Design review of a minibinder against a Prevotellaceae 5-formyltetrahydrofolate cyclo-ligase

The site on this 5-formyltetrahydrofolate cyclo-ligase from Prevotellaceae posed a problem of mixed chemistry. It combined an arginine-rich helix, a loop with a proline beside an aspartate, and a largely nonpolar stretch where glycines left the backbone accessible. A binder had to cover the nonpolar surface while compensating any charged or polar group that it took away from water. All structures and effects on binding described here came from computational prediction, and none from laboratory measurement.

Target sequence: MKNETQAAKQALRELIRRRKREHTAEELATLSAEVIGRLTAHPRMQAARTILLYCSLPDEVDTHGCIARLHAEGKTVLLPKVADGERLELRRYTGHESMQPGAFGIMEPTGPAYLRPLDIDVAVVPGMSFDAHGNRLGRGKGYYDRLLARFAHTYKIGICFDFQKTDRVPCEATDQPMDEVL

Starting sequence of the 94-residue helical minibinder: MSRLLQLLEERKVEEAEKLIEEFAERAGVDIYTEIQDAVFNLFYLAEQYNLPQEVKEEVFDGLFDKMADMGDEEIREFLQEEGRKIAYKVLEAQ

Computed backbone of the complex, before any changes:
Amino acid sequence: MKNETQAAKQALRELIRRRKREHTAEELATLSAEVIGRLTAHPRMQAARTILLYCSLPDEVDTHGCIARLHAEGKTVLLPKVADGERLELRRYTGHESMQPGAFGIMEPTGPAYLRPLDIDVAVVPGMSFDAHGNRLGRGKGYYDRLLARFAHTYKIGICFDFQKTDRVPCEATDQPMDEVL
Amino acid sequence: MSRLLQLLEERKVEEAEKLIEEFAERAGVDIYTEIQDAVFNLFYLAEQYNLPQEVKEEVFDGLFDKMADMGDEEIREFLQEEGRKIAYKVLEAQ
Repeated sequence: MKNETQAAKQALRELIRRRKREHTAEELATLSAEVIGRLTAHPRMQAARTILLYCSLPDEVDTHGCIARLHAEGKTVLLPKVADGERLELRRYTGHESMQPGAFGIMEPTGPAYLRPLDIDVAVVPGMSFDAHGNRLGRGKGYYDRLLARFAHTYKIGICFDFQKTDRVPCEATDQPMDEVL
Repeated sequence: MSRLLQLLEERKVEEAEKLIEEFAERAGVDIYTEIQDAVFNLFYLAEQYNLPQEVKEEVFDGLFDKMADMGDEEIREFLQEEGRKIAYKVLEAQ
């Protein structure tokens, strides 16, 4: 059972990687704009004071413009940074100067550490796949599952391209479900 | 222009994936999926920001030769640094 679930997760990751690679950069940019449009119109996003976002990879829903806009609107925007290869720390976005090129072409946050995770109103969470029950498949490192386990009060919104959605994500007991998938 | 870059530009996804897998097999490297992810993301980054052909050629031409004697961790670090270089070029273009 454990080996079967891991094999099913890996098979789904491979399928999604293939689907991503079959899109052009222009097609992904168009799809990102649609997802971000739904995200920024969401009432929980509009009402939130403190939002956890992520620094998108080129093959993810592009969050870079959204990070800057939410900050300009006066929201506290938090971004994850990998610490010690094991866990995510949260860094506050304080403007363009609080970002730098990082590993794998990801912009990395360099802003001040944020040590009060109970204040986070909404977490916007990336994934390889999501299902309609809010189950999430990550890249396999468990970073978000461990991070989100600490956020009992945070509303969790999974975002992905529509082609990343599936009928059923293989699940384990430690996997953290989303409150909503856009 | 390298065969890898040609396949990427022609959108021959399966052929590009296979070429990377064959490299990893010859080099005795276990992380071919990570290499594939990095390669496609680097290409997307260059395409998304309309970076010059010379930039794409700098990254992809001879890529396998550069990695040929590297182990898994060295390849990870190398590809991380290539991504960082491209991202700085994106910032300079803005």

In the starting model, the binder's second helix faced target R18 and R21. Its third helix ran from target R17 and R21 toward P58 and D59, and its sixth lay along target P101 to F104. Each mutant was made from, and compared with, the best design up to that point, called the reference. Mutations always refer to binder residues.

Against the target, A87->R made for a better predicted binder. The alanine, in the sixth helix, had rested only against target P101. Arginine kept that contact, extended across target G105 and M107, and formed a hydrogen bond to the G105 backbone, while binder N41 gained packing against target D59. The long side chain probably suited this stretch because it offered both a nonpolar stem and a tip that could bond to exposed backbone. This mutant became the reference.

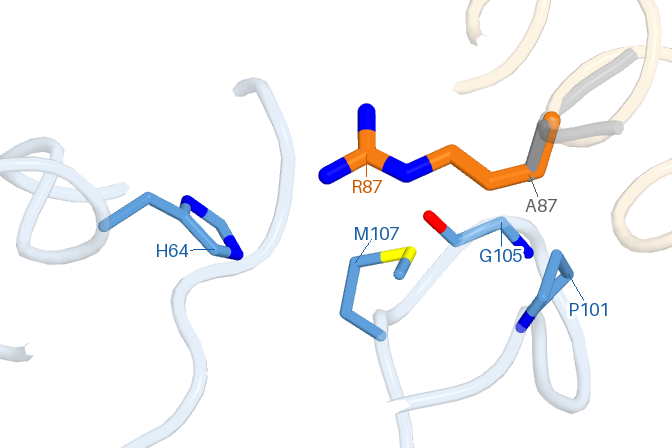
A87->R is shown with target H64, P101, G105 and M107, with the old side chain in gray, the new one in orange and target residues in blue. Only one of the repeated predictions is pictured each time, with dashes for its possible hydrogen bonds; only those that persist from model to model count as bonds in the text.

Predicted binding under Q36->W/Y44->W/Q48->L was severely impaired. In the third helix, Q36 and Q48 had only grazed the target, but Y44 had hydrogen-bonded to the backbone of target K20 and H23 and lain against T24, A25, L28 and D59. The mutant could not be placed reliably on the target. Crowding by the tryptophans was plausible, although no single mutation could be blamed.

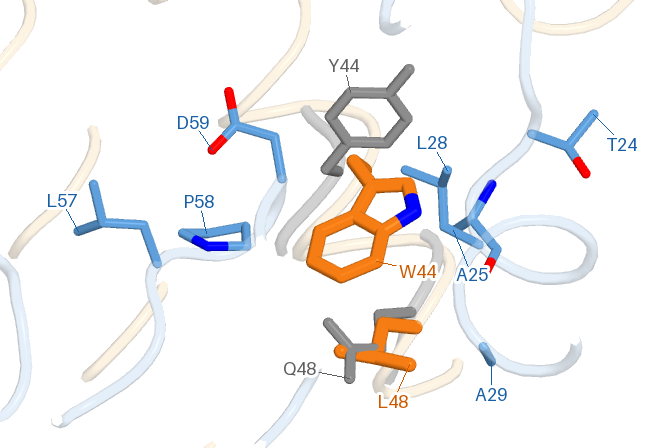
Y44->W and Q48->L are shown near target T24, A25, L28, P58 and D59.

Q36->Y destabilized the modelled complex. Where glutamine had just brushed target R21, tyrosine packed against it. Binder R11 also gained a hydrogen bond to the backbone of target E22, and binder L91 reached target M107. These added contacts did not explain the decline, and the mutation was dropped.

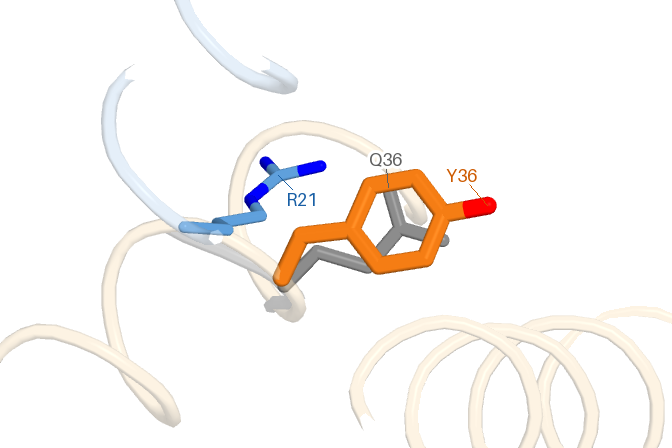
Q36->Y is shown beside target R21.

D37->Q made for a far worse binder in the prediction. From the third helix, D37 had packed against target R17 and formed salt bridges with both R17 and R21. With glutamine, no dependable binding geometry emerged. Since this was a lone mutation, the position clearly mattered, most likely because a longer, neutral amide could not stand in for a carboxylate between the arginines.

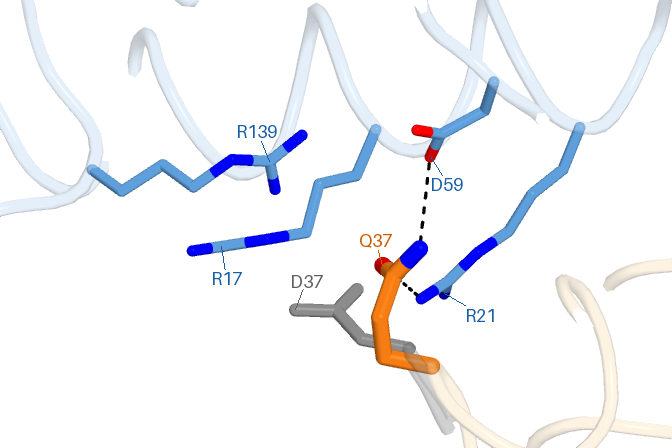
D37->Q is shown with target R17, R21, D59 and R139.

Computed binding under D37->A/F40->P/R76->Y was greatly impaired, and the binder's position became uncertain. The mutations removed the salt bridges of D37 and the F40 ring that had lain against target R21, whereas R76 had made only glancing contact with target F104. Losing the aspartate may have been enough, and a proline within the third helix could also have distorted its backbone.

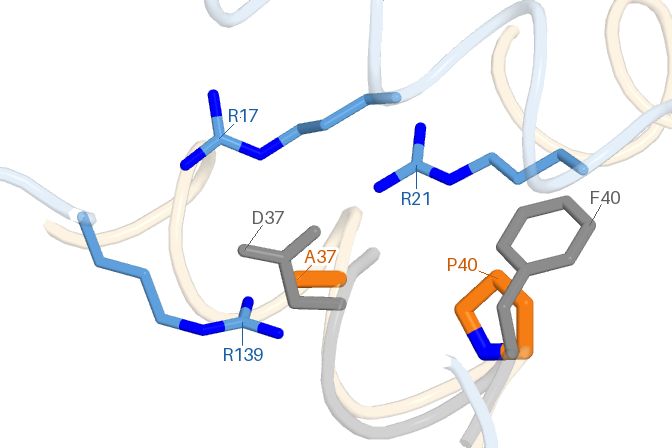
D37->A and F40->P are overlaid on the reference pose near target R17, R21 and R139.

R87->V was predicted to destabilize the complex. Valine still touched target P101 and G105, but it lost the contact with M107 and could not hydrogen-bond to the G105 backbone. Elsewhere, binder L79 left target F104, while binder E47 gained contacts with target A25. As with the original alanine, a short nonpolar side chain seemed to lack the necessary reach and polar tip, so R87 stayed.

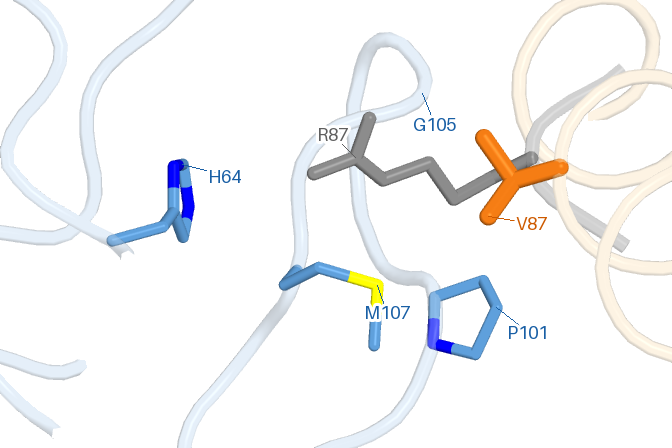
R87->V is shown with target H64, P101, G105 and M107.

Against the target, G83->H made for an essentially unchanged binder in the model. The glycine, in the sixth helix, had scarcely met the target, and histidine settled against target F104 and G105. However, binder N41 lost its packing and backbone hydrogen bond with target D59, and binder Y44 lost its contact with target T24. The gains and losses may have cancelled, and the reference kept G83.

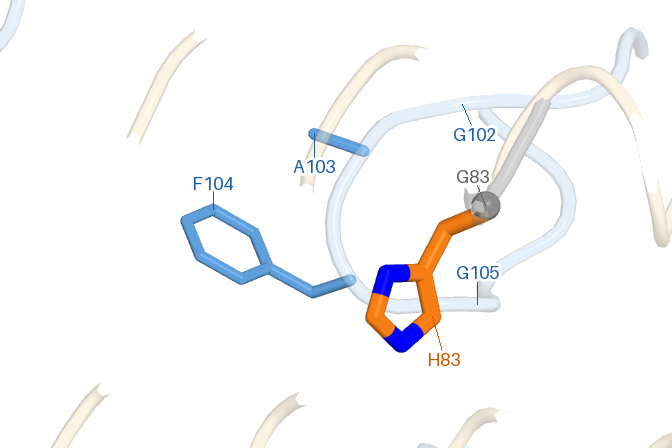
G83->H is shown beside target G102, A103, F104 and G105.

Expected binding under Q36->I/D37->Y/Q48->Y was sharply impaired, with no trustworthy arrangement of the two chains. The glutamines had been marginal contacts, while D37 had paired with target R17 and R21. Exchanging that compact acid for a bulky neutral ring was the likeliest cause, though the other mutations could have contributed.

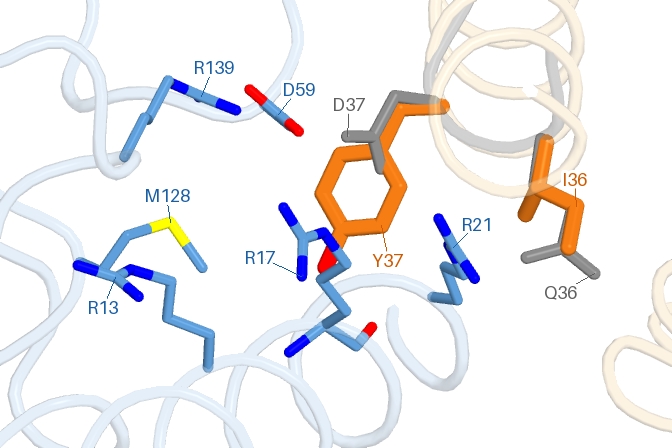
D37->Y and Q36->I are overlaid on the reference pose near target R13, R17, R21, D59 and R139.

R84->H destabilized the computed complex. The arginine, in the sixth helix, had rested on target G102. Histidine packed against target P101 and hydrogen-bonded to the backbone of P101 and G102, and binder Y44 and E47 also gained contacts. In exchange, the backbone hydrogen bond between binder Q80 and target F104 disappeared, as did the packing of binder R87 on target P101 and of binder N41 on target D59. The new local bonds may have come at the expense of the wider fit.

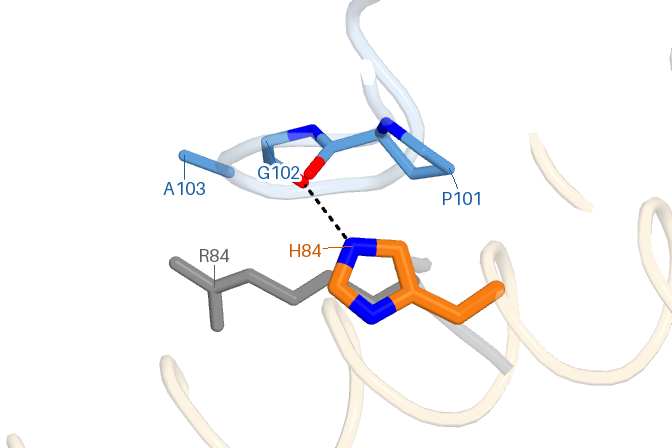
R84->H is shown with target P101, G102 and A103.

E17->R/F40->H/L79->D made for a much worse predicted binder, which had no well-defined place on the target. E17 had formed a salt bridge with target R21, F40 had packed against the same arginine, and L79 had touched target F104. The mutant put a positive charge and a more polar ring near that arginine, and an acid near the phenylalanine. Each change was chemically suspect, but their effects could not be separated.

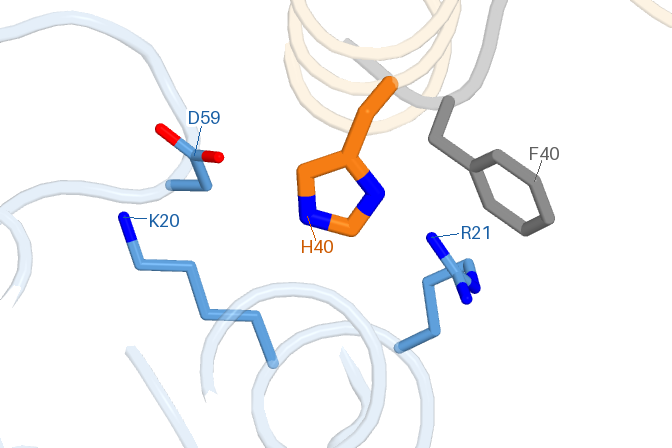
F40->H is shown with target K20, R21 and D59.

Modelled binding under R11->M/D37->E/R84->Q was heavily impaired. R11, in a binder loop, had lain against target T24, and R84 against target G102. The mutant's placement was too uncertain for new contacts to be read. Glutamate preserved the charge at position 37, so the result hinted that side-chain length mattered there too, but the loss of the two binder arginines left that unproven.

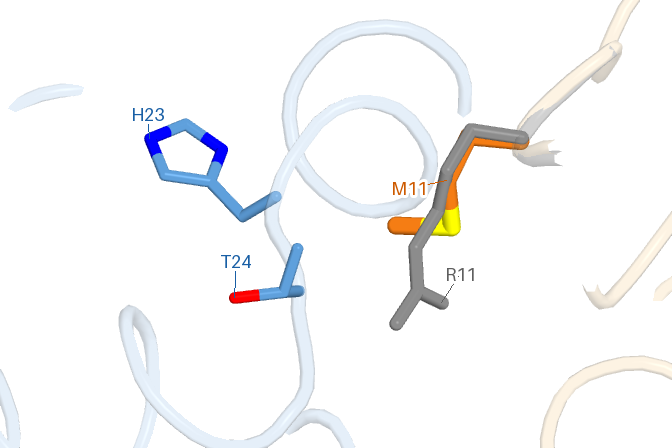
R11->M is overlaid on the reference pose beside target H23 and T24.

D37->K strongly destabilized the predicted complex and left no reliable binding mode. Lysine brought a positive charge to the position that had bridged target R17 and R21, presumably turning attraction into repulsion. Because neutral glutamine had also fared very badly, loss of the aspartate was the simplest explanation for both results.

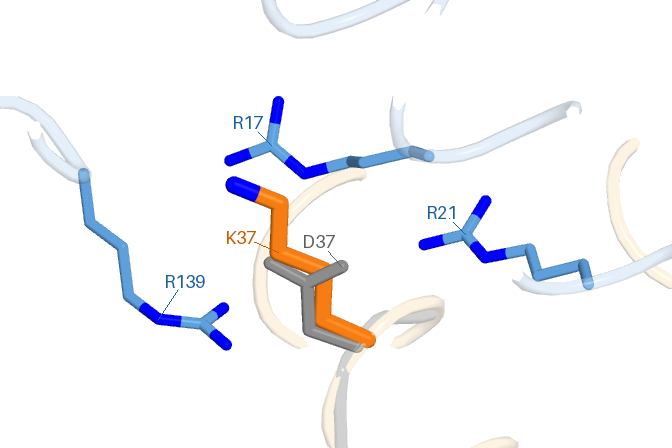
D37->K is overlaid on the reference pose near target R17, R21 and R139.

Against the target, R11->E/Y44->F/L79->V made for a far worse computed binder. Phenylalanine lacked the hydroxyl with which Y44 could bond to the backbone of target K20 and H23. The other mutations reversed a charge beside target T24 and shortened the side chain touching target F104. No convincing complex was obtained, so the damage could not be assigned to the missing hydroxyl or to either accompanying change.

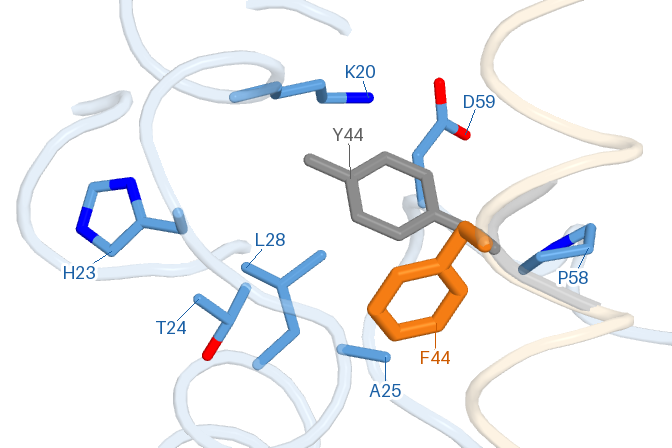
Y44->F is overlaid on the reference pose among target K20, H23, A25, L28, P58 and D59.

Predicted binding under R11->E/Y44->R/Q48->K was impaired. E11 hardly reached target T24. R44 kept a hydrogen bond to the backbone of target K20 and packed against L28 and P58, but gave up the tyrosine's contacts with H23, T24, A25 and D59. Binder L79 also lost target F104. These losses apparently outweighed the gains, which included a salt bridge from K48 to target D62 and a hydrogen bond from binder N41 to target D59.

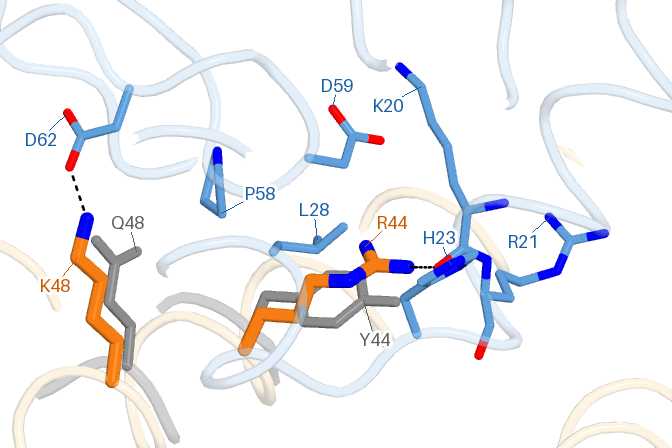
Y44->R and Q48->K are shown with target K20, H23, L28, P58, D59 and D62.

Q36->E/Y44->L/K66->R stabilized the modelled complex. E36 turned a faint contact with target R21 into a salt bridge. L44 gave up the tyrosine's hydrogen bonds and its contact with target T24, but stayed against A25, L28 and D59 and added P58. Binder N41 gained a hydrogen bond to target D59, while position 66, in the fifth helix, had no lasting target contact before or after. Leucine plausibly suited the mostly nonpolar patch, and glutamate the arginine, but neither was tested alone. All three mutations entered the reference.

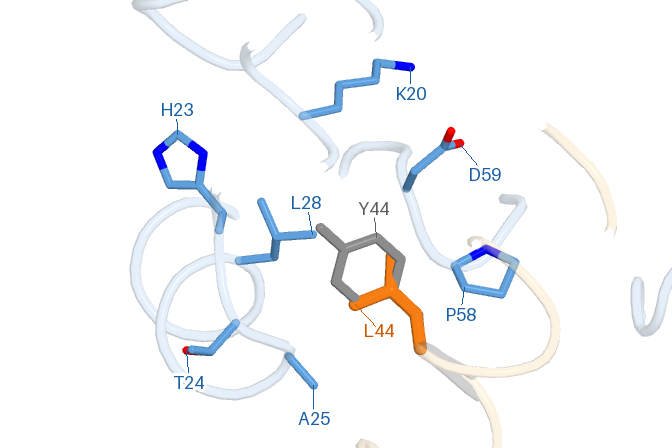
Y44->L is shown among target K20, H23, T24, A25, L28, P58 and D59.

Y32->V/E36->Q/I86->L made for a better predicted binder. Positions 32 and 86 had no persistent contact with the target in either form, and the return to Q36 removed the salt bridge with target R21. Elsewhere, binder V13 gained packing against target E22, and binder Q48 packed against target P58 and hydrogen-bonded to its backbone. Contacts at the mutated positions did not explain the gain, which may have reflected a shift in how the helices sat. This mutant became the reference, showing that an acid at position 36 was dispensable in this setting.

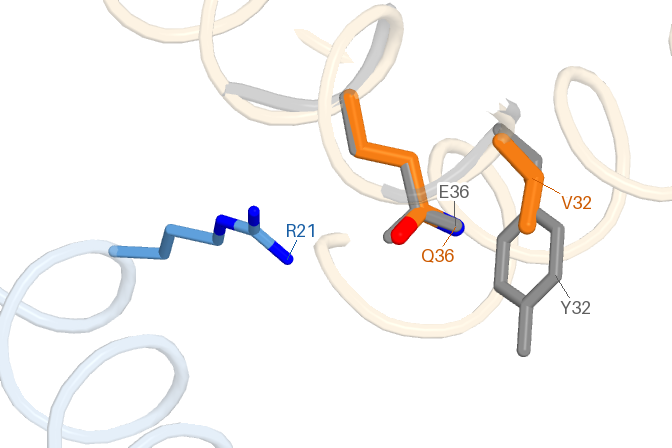
E36->Q and Y32->V are shown with target R21.

Computed binding under E17->R/L45->F/Q80->F was severely impaired, and the binder could not be positioned with any certainty. E17 had formed salt bridges with target R18 and R21, and L45 had rested on target P58. Q80 had packed against target A103 and F104, with a hydrogen bond between its backbone and that of F104. Charge repulsion at position 17 would fit both mutants that carried E17->R, although the new phenylalanines might also have crowded the interface. The reference was retained.

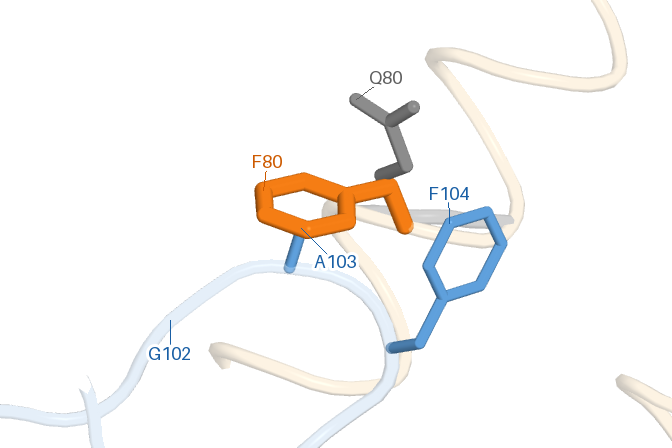
Q80->F is overlaid on the reference pose beside target G102, A103 and F104.

The best design overall differed from the start by Y32->V/Y44->L/K66->R/I86->L/A87->R. It was predicted to be a far better binder than the starting design, and its interface was modelled with confidence.

Final sequence: MSRLLQLLEERKVEEAEKLIEEFAERAGVDIVTEIQDAVFNLFLLAEQYNLPQEVKEEVFDGLFDRMADMGDEEIREFLQEEGRKLRYKVLEAQ

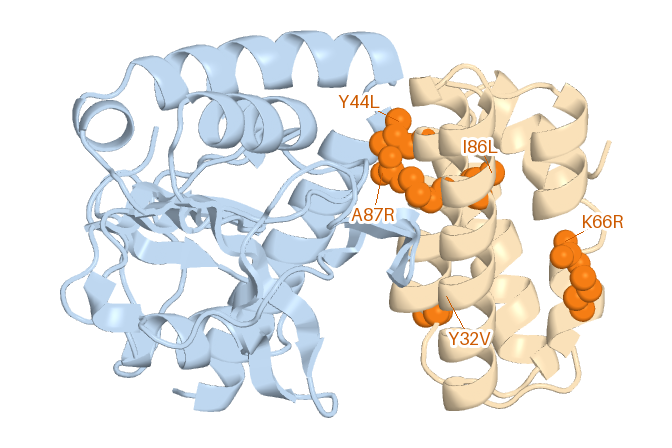
The whole final complex is shown with the target in pale blue, the binder in pale orange and the side chains that differ from the start as orange spheres.

Taken together, the predictions favored an acidic binder surface opposite target R17, R18 and R21. Binder D37 had the strongest support, since every mutant that replaced it fared far worse, including two single mutants. Binder E14 and E17 supplied further salt bridges, V13 and F40 packed against target R21, and binder R11 bonded to the target backbone from R21 to H23. Around target A25, L28, P58 and D59, the favored design used leucines at binder positions 44 and 45, flanked by hydrogen-bonding amides at N41 and Q48. The evidence for L44 came only from a combined mutant, as did that for V32, R66 and L86, which made no steady target contact.

Along target P101 to M107, the predictions favored a long side chain able to donate a hydrogen bond at binder position 87, where arginine outperformed alanine and valine. They also preferred arginine to histidine at position 84, with binder Q80, Y88 and L91 completing the packing. They argued against replacing D37 or placing tyrosine at position 36 and, less directly, against a positive charge at position 17 or several new bulky rings along the third helix. Extra contacts at a mutated position did not by themselves make a better predicted binder.